Side-chain swaps in an antibody Fv against heat shock protein 15

Target, heat shock protein 15: MDRPEQNETVRLDLWLWAARFFKTRSLAKQAVEHGKIEVGGQRPKPSRAVRVGDALKVTRGDEVFELEVLGLSDTRGPAKVAQALYAESDASRQAREEARARRAAERVGYKPPEGRPDKRARRLIRALGDIDAL

Starting Fv, with VH and VL each numbered sequentially: VH: QVQLVQSGAEVKKPGASVKVSCKASGYDFIKRPIHWVRQAPGQGLEWMGYIHIGLKQTKYNEKFKGKATMTSDTSASTAYMELSSLRSDDTAVYYCARYPVLQRLFLYWGQGTTVTVSS VL: DIVMTQSPSTLSASVGDRVTITCKASQSISNKLAWYQQKPGKAPKLLISDASTLQSGVPSRFSGSGSGTEFTLTISSLQPDDFATYFCQQTYSSPATFGQGTKLEIK

Structure prediction before any mutation:
């Protein structure tokens, strides 16, 4: 009996390396083992099967990326190919930019005003209102 | 603004083929898949598949494998869907559409392309 | 694939009526359901995401509820502009799947 197509998956640690979130597979595995990665809101094992459409939360240093898996690869190609394997949500990108600005302001002694993350998150979650889906 | 503009209506005879186009603007064409959705007359919506332009990868709903071929022209920011060996039950409106990231829902739609197959 | 079943197929109602359209999933999809409105000759328009979150610009007479396998779209006081076909879609997993639609007709 022929199945039209096998379940397409790649190990999480291999995918993270192929997508260039970590320079080596060993660093990617270590990041998973130390709780820096979530798949579907759950803490996975490094061997967790990744599928197109999975939601990943990647913590790398002081930055957090929220992204969707758009493609699978078990090899590490050029940066443009690696970047095509995923898309980061606008909410995630904006949250990272705001965090960078806040840390920069705090280094020079400036205290930024309190933000309203619910408004920004709601606009980006909608992908809809006045912000196009990119 | 994100816009998806499709080619015009087509009338075809059984056995012919048709190629529907979907020109995208207002976003980075290569970074987002284009999905195709069909709607037969008086019927619901059926997801046909997508093409990821940057990865040059396609995924088809099993129902449409062998019937539909999805391609793209990056220089024209245009996705294509070709239907082969047309039959009368291929008569439908065909939409291109796009997801927002992390939301498996279609926020942006083309205006639709009516394909009529009649003898 | 997750099968989405809508009921009723056709609903006749008058302006001012409260109407409810039901969508059932073949397995639990949490709250991952969208509702669309479609008028003749037009592409579908997103009304509701995540079962109950109203899209910007959608009138407040539209509401959604449910989780798991059963979901409803409610129009609290039907207006002339609301006569259209309504579709649900599960947003839980690939591939995207839709209900067969409910045509809301003037009585």
């Amino acid at each position: 009996m022929d199945r039209p197509e096998q379940n397409e998956t790649v190990r999480l640690d291999l995918w993270l390396w192929a997508a260039r979130f970590f320079k080596t597979r060993s660093l990617a595995k270590q990041a998973v083992e130390h709780g820096k990665i979530e798949v579907g809101g759950q803490r996975p094992k490094p061997s967790r099967a990744v599928r197109v459409g999975d939601a990943l939360k990647v913590t790398r240093g002081d930055e957090v990326f929220e992204l969707e898996v758009l493609g699978l690869s078990d090899t590490r190609g050029p940066a443009k190919v690696a970047q095509a394997l995923y898309a980061e949500s606008d909410a995630s990108r904006q949250a990272r930019e705001e965090a960078r600005a806040r840390r920069a302001a705090e280094r020079v002694g400036y205290k930024p005003p309190e933000g309203r993350p619910d408004k920004r998150a709601r606009r980006l979650i909608r992908a809809l209102g006045d912000i196009d889906a990119l | 603004q994100v816009q998806l503009v499709q080619s015009g209506a087509e009338v075809k005879k059984p056995g012919a083929s048709v190629k529907v186009s979907c020109k995208a603007s207002g976003y980075d064409f290569i970074k987002r898949p284009i999905h195709w959705v069909r709607q037969a007359p008086g019927q619901g919506l059926e997801w046909m598949g997508y093409i990821h332009i940057g990865l040059k990868q396609t995924k088809y709903n099993e129902k449409f494998k062998g019937k539909a071929t999805m391609t793209s022209d990056t220089s024209a920011s245009t996705a294509y869907m070709e239907l082969s060996s047309l039959r009368s039950d291929d008569t439908a409106v065909y939409y291109c559409a796009r997801y927002p990231v992390l939301q498996r829902l279609f926020l942006y739609w083309g205006q639709g392309t009516t394909v009529t197959v009649s003898s | 694939d997750i099968v989405m079943t809508q009921s009723p197929s056709t609903l006749s109602a008058s302006v001012g009526d409260r109407v409810t359209i039901t969508c059932k999933a073949s397995q639990s999809i949490s709250n991952k359901l969208a509702w669309y409105q479609q008028k003749p000759g037009k592409a579908p328009k997103l009304l509701i995401s995540d079962a109950s979150t109203l899209q910007s610009g959608v009138p407040s007479r539209f509401s959604g509820s449910g989780s798991g396998t059963e979901f409803t779209l409610t129009i609290s006081s039907l207006q002339p502009d609301d006569f259209a076909t309504y579709f649900c879609q599960q947003t839980y997993s690939s591939p995207a799947t839709f209900g067969q639609g409910t045509k809301l007709e003037i009585k």

All structures and binding outcomes here are predicted by computation, and none has been measured.

1. Does VH R104W give better affinity than the starting design? R104, in CDR-H3, hydrogen-bonds to the backbone of target G53. No, predicted affinity is poorer, and the start remains the working design. The mutant cannot be placed reliably on the target. A rigid indole probably cannot reach that backbone as the long, flexible arginine does.

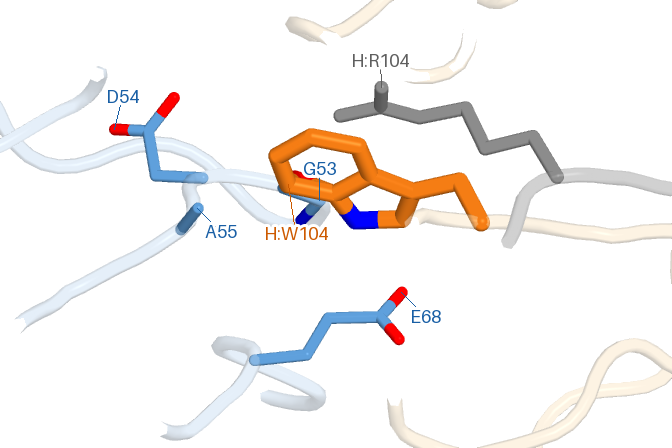
VH R104W beside target G53, D54, A55 and E68, with the old side chain gray, the new one orange and target residues blue. Here and below, any dashes link polar atoms that lie close in one sampled model; the text counts only contacts that most of the models share.

2. Does VH P33L affect how the Fv binds? P33, in CDR-H1, has no lasting contact with the target. It seems to: predicted binding improves greatly, and this mutant becomes the working design. Leucine rests against target L70 and the Fv shifts position. VH Y50 now meets target V52, while VH Q57 and Y99 hydrogen-bond to the target's L72 backbone and E68, respectively. Leucine likely covers a hydrophobic spot beyond proline's reach, and losing proline may also let the backbone adjust.

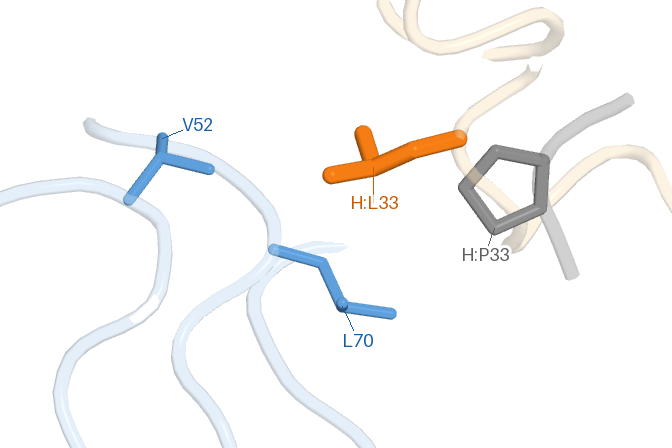
VH P33L with target V52 and L70.

3. Would VH P100N/V101I be preferred over the working design for engaging the target? In CDR-H3, P100 grazes target E68, and V101 lies against target A87 and S89. No, the working design is predicted to bind far better and is kept. The mutant has no dependable bound structure. Losing proline may loosen the loop, or isoleucine may crowd valine's site, but the two effects cannot be separated.

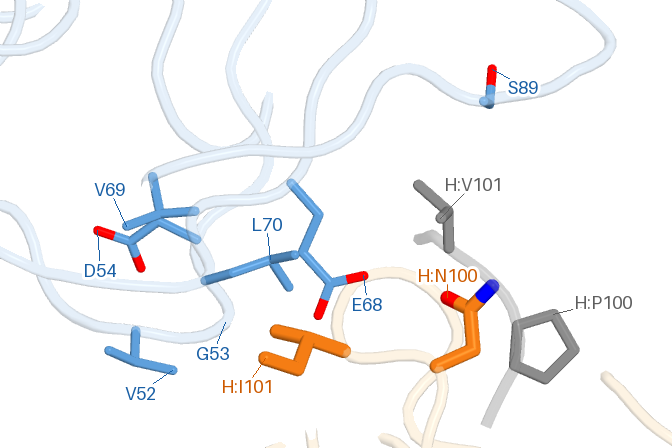
VH P100N/V101I laid onto the earlier design's pose, near target residues including E68, L70 and S89.

4. Is VH K31R/H52Q likely to gain or lose affinity? K31, in CDR-H1, brushes target L70, Q83 and A84. H52, in CDR-H2, sits against target L70 and A84 and hydrogen-bonds to the A84 backbone. Likely neither: predicted affinity holds, and the swaps are not kept. Arginine leans on target Q83 and bonds to its backbone, and VH L55 gains contact with target G71. Glutamine loses the packing against target A84 but retains the backbone bond and the L70 contact, suggesting that its amide can fill histidine's polar role.

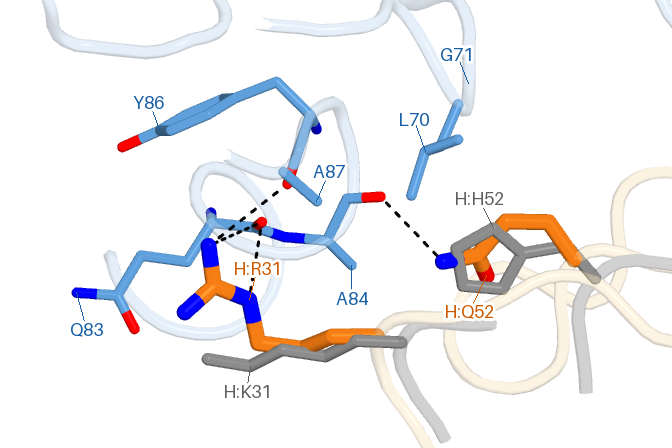
VH K31R/H52Q among target residues including L70, G71, Q83 and A84.

5. Does VH Y50F/L55T damage the interface? In CDR-H2, Y50 contacts target V52, and L55 covers target A84 and L85. Yes, binding is expected to suffer badly, so both swaps are dropped. Phenylalanine still meets target V52, and VH Q57 gains packing against target L72, but threonine contacts only A84. Losing hydrophobic cover over target L85 is a plausible cause, although the missing tyrosine hydroxyl could also matter.

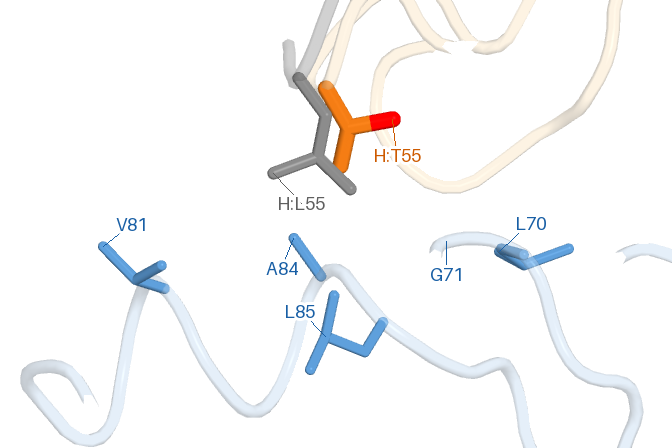
VH L55T with target L70, G71, V81, A84 and L85.

6. Does the VH H52M mutant bind less well than the working design? The histidine touches target L70 and A84 and bonds to the A84 backbone. Yes, it is predicted to bind far less well, and histidine stays. No trustworthy pose emerges. Methionine cannot donate a side-chain hydrogen bond, whereas glutamine, tolerated alongside VH K31R, can. This suggests that the position needs a polar group despite its hydrophobic neighbors.

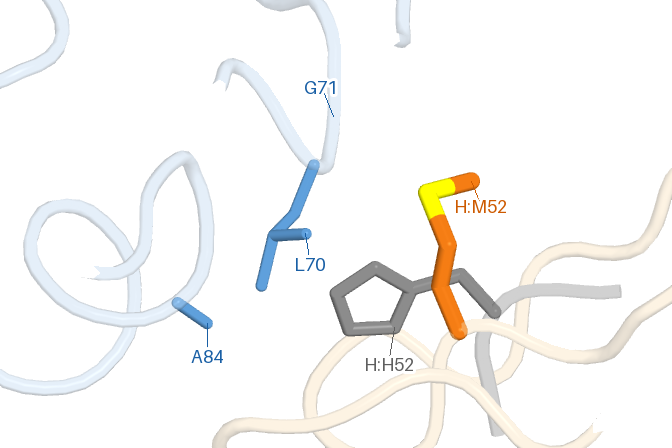
VH H52M with target L70, G71 and A84.

7. Does VH Q57M/T58L give better affinity than the working design? In CDR-H2, Q57 lies on target G71 and bonds to the L72 backbone, while T58 has no regular target partner. No, computed affinity is much poorer, and the pair is set aside. The Fv shifts, methionine keeps the contact with target G71 without the hydrogen bond, and leucine only skims target E5. The lost bond is a likely cause, though neither swap is tested alone.

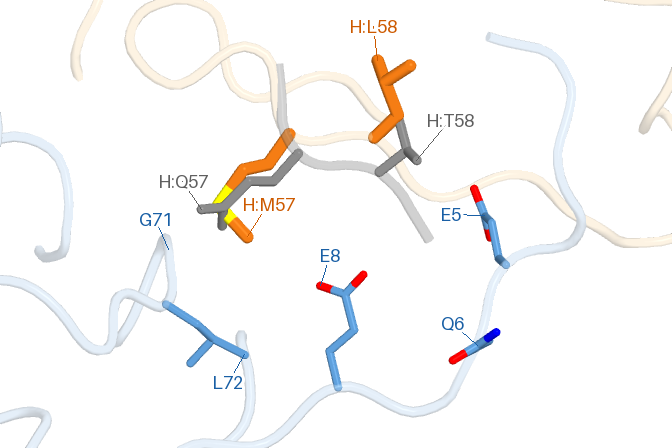
VH Q57M/T58L with target E5, Q6, E8, G71 and L72.

8. Does VH L33V have any effect on binding? This leucine rests against target L70. It seems to: modelled binding weakens, so leucine is retained. Valine still touches target L70, and VH Q57 adds packing against target L72, so the contacts alone do not explain the decline. The shorter, beta-branched side chain may fill the space less snugly.

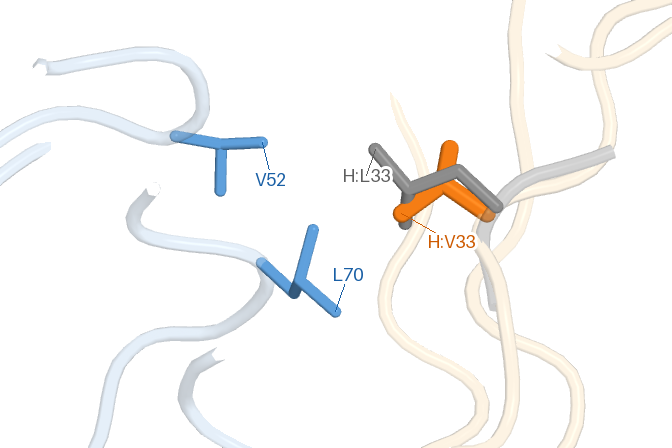
VH L33V with target V52 and L70.

9. Would VH G54L be preferred over the working design? G54, in CDR-H2, makes no consistent target contact. Yes, the mutant is predicted to bind better and becomes the working design. Leucine reaches target K80. Lysine carries its charge at the end of a hydrocarbon stem, which probably offers leucine a nonpolar surface that glycine leaves unused.

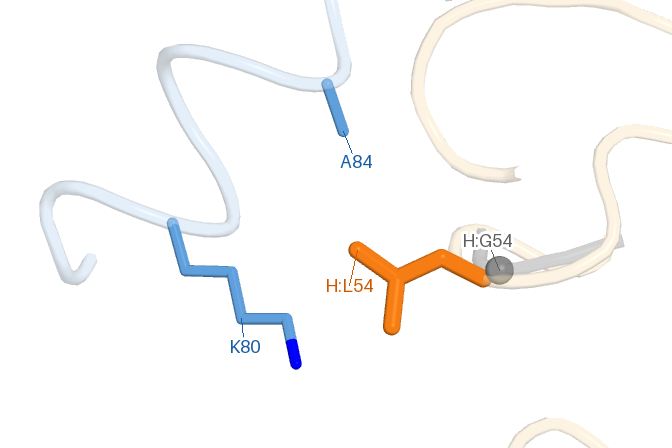
VH G54L with target K80 and A84.

10. Should VH I30T/T58K be expected to gain or lose affinity? I30, in CDR-H1, now lies against target A84, while VH T58 has no steady partner. Probably neither: computed affinity is about level, and the working design is unchanged. Threonine only grazes target L70 and A84, and lysine brushes target E5 and Q6. Both positions may be peripheral, though a loss at one could mask a gain at the other.

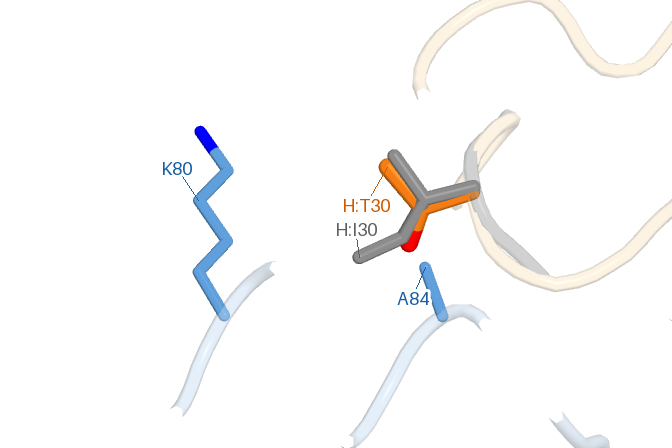
VH I30T with target K80 and A84.

11. Does VH F29A/Y99R harm the interface? F29, in CDR-H1, has no stable target contact, and Y99, in CDR-H3, hydrogen-bonds to target E68. No, binding is predicted to benefit, and both swaps enter the working design. Neither new residue holds onto the target, so there is no sign of an arginine salt bridge to target E68. Instead, VH K31 gains a hydrogen bond to target Q83 and packing against A84. The benefit may come indirectly from resettled loops, and cannot be assigned to either swap.

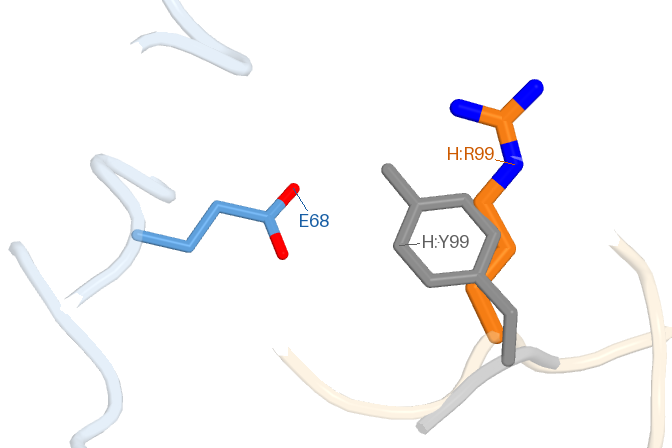
VH Y99R with target E68.

12. Does the VH I30D mutant bind less well than the working design? At this stage I30 only brushes target K80. No, it is modelled to bind just as well, and isoleucine stays. Aspartate touches target K80 just as lightly. The opposite charges may be too loosely paired or too exposed to water to help.

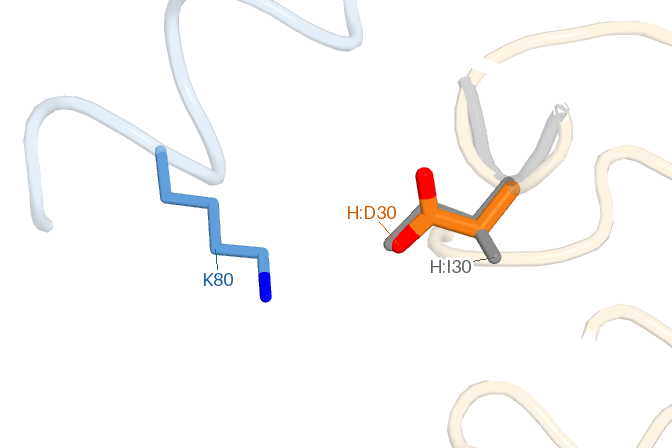
VH I30D with target K80.

13. Does VH Y27H give better affinity than the working design? Y27, in CDR-H1, makes glancing contact with target D90. No, predicted affinity is about equal, and the swap is not adopted. Histidine has no lasting target contact, which suggests that the tyrosine's light touch contributes little.

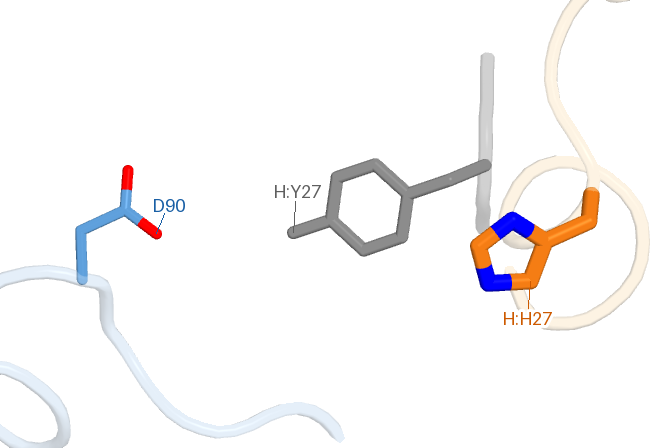
VH Y27H with target D90.

14. Does VH R32A change how the Fv binds? R32, in CDR-H1, skims target L70 and A87. It doesn't appear to in the prediction, and the working design stands. Alanine makes no steady contact, VH K31 loses its bond to target Q83, and VH L102 loses its packing against target E66. These interactions seem to be dispensable here.

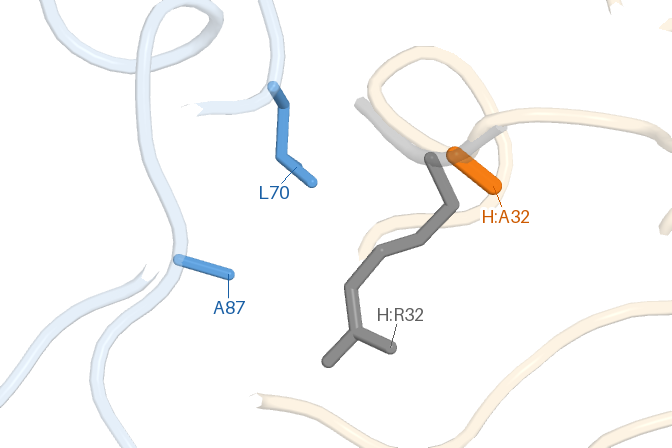
VH R32A with target L70 and A87.

The best design overall is mutant 11, which carries VH F29A/P33L/G54L/Y99R with VL unchanged and is predicted to bind far better than the start: VH: QVQLVQSGAEVKKPGASVKVSCKASGYDAIKRLIHWVRQAPGQGLEWMGYIHILLKQTKYNEKFKGKATMTSDTSASTAYMELSSLRSDDTAVYYCARRPVLQRLFLYWGQGTTVTVSS VL: DIVMTQSPSTLSASVGDRVTITCKASQSISNKLAWYQQKPGKAPKLLISDASTLQSGVPSRFSGSGSGTEFTLTISSLQPDDFATYFCQQTYSSPATFGQGTKLEIK

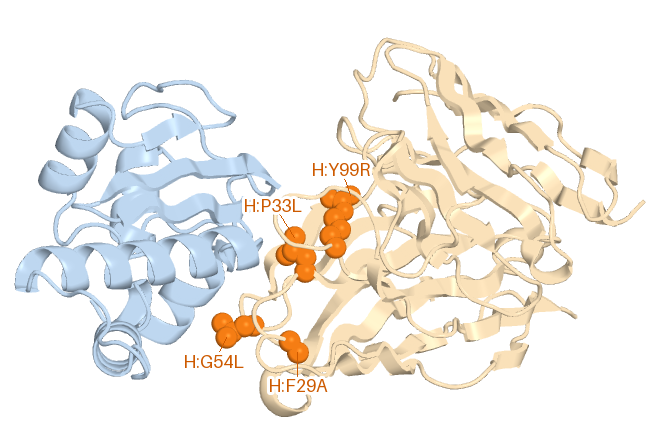
The whole final complex, with the target pale blue, the Fv pale orange and side chains that differ from the start as orange spheres.

What does this target want from a binder? The predictions favor hydrophobic cover from VH, anchored by hydrogen bonds. In the confidently modelled final interface, VH L33 covers target L70, doing better there than valine or proline. VH L54 and L55 lie along the target helix bearing K80, A84 and L85, and VH Y50 meets target V52. VH V101 rests on target A87, E88 and S89, while VH L102 contacts the target strands at A55 and E66 to E68, bonding to E68 through its own backbone.

The predictions also favor hydrogen-bonding side chains at VH 52 and 57, facing the target backbone at A84 and L72. They disfavor methionine at VH 52 and tryptophan at VH 104, along with the VH pairs P100N/V101I, Y50F/L55T and Q57M/T58L. VH F29A/Y99R is favored as a pair despite making no steady contact, while the swaps tried at VH 27, 30 and 32 make little predicted difference.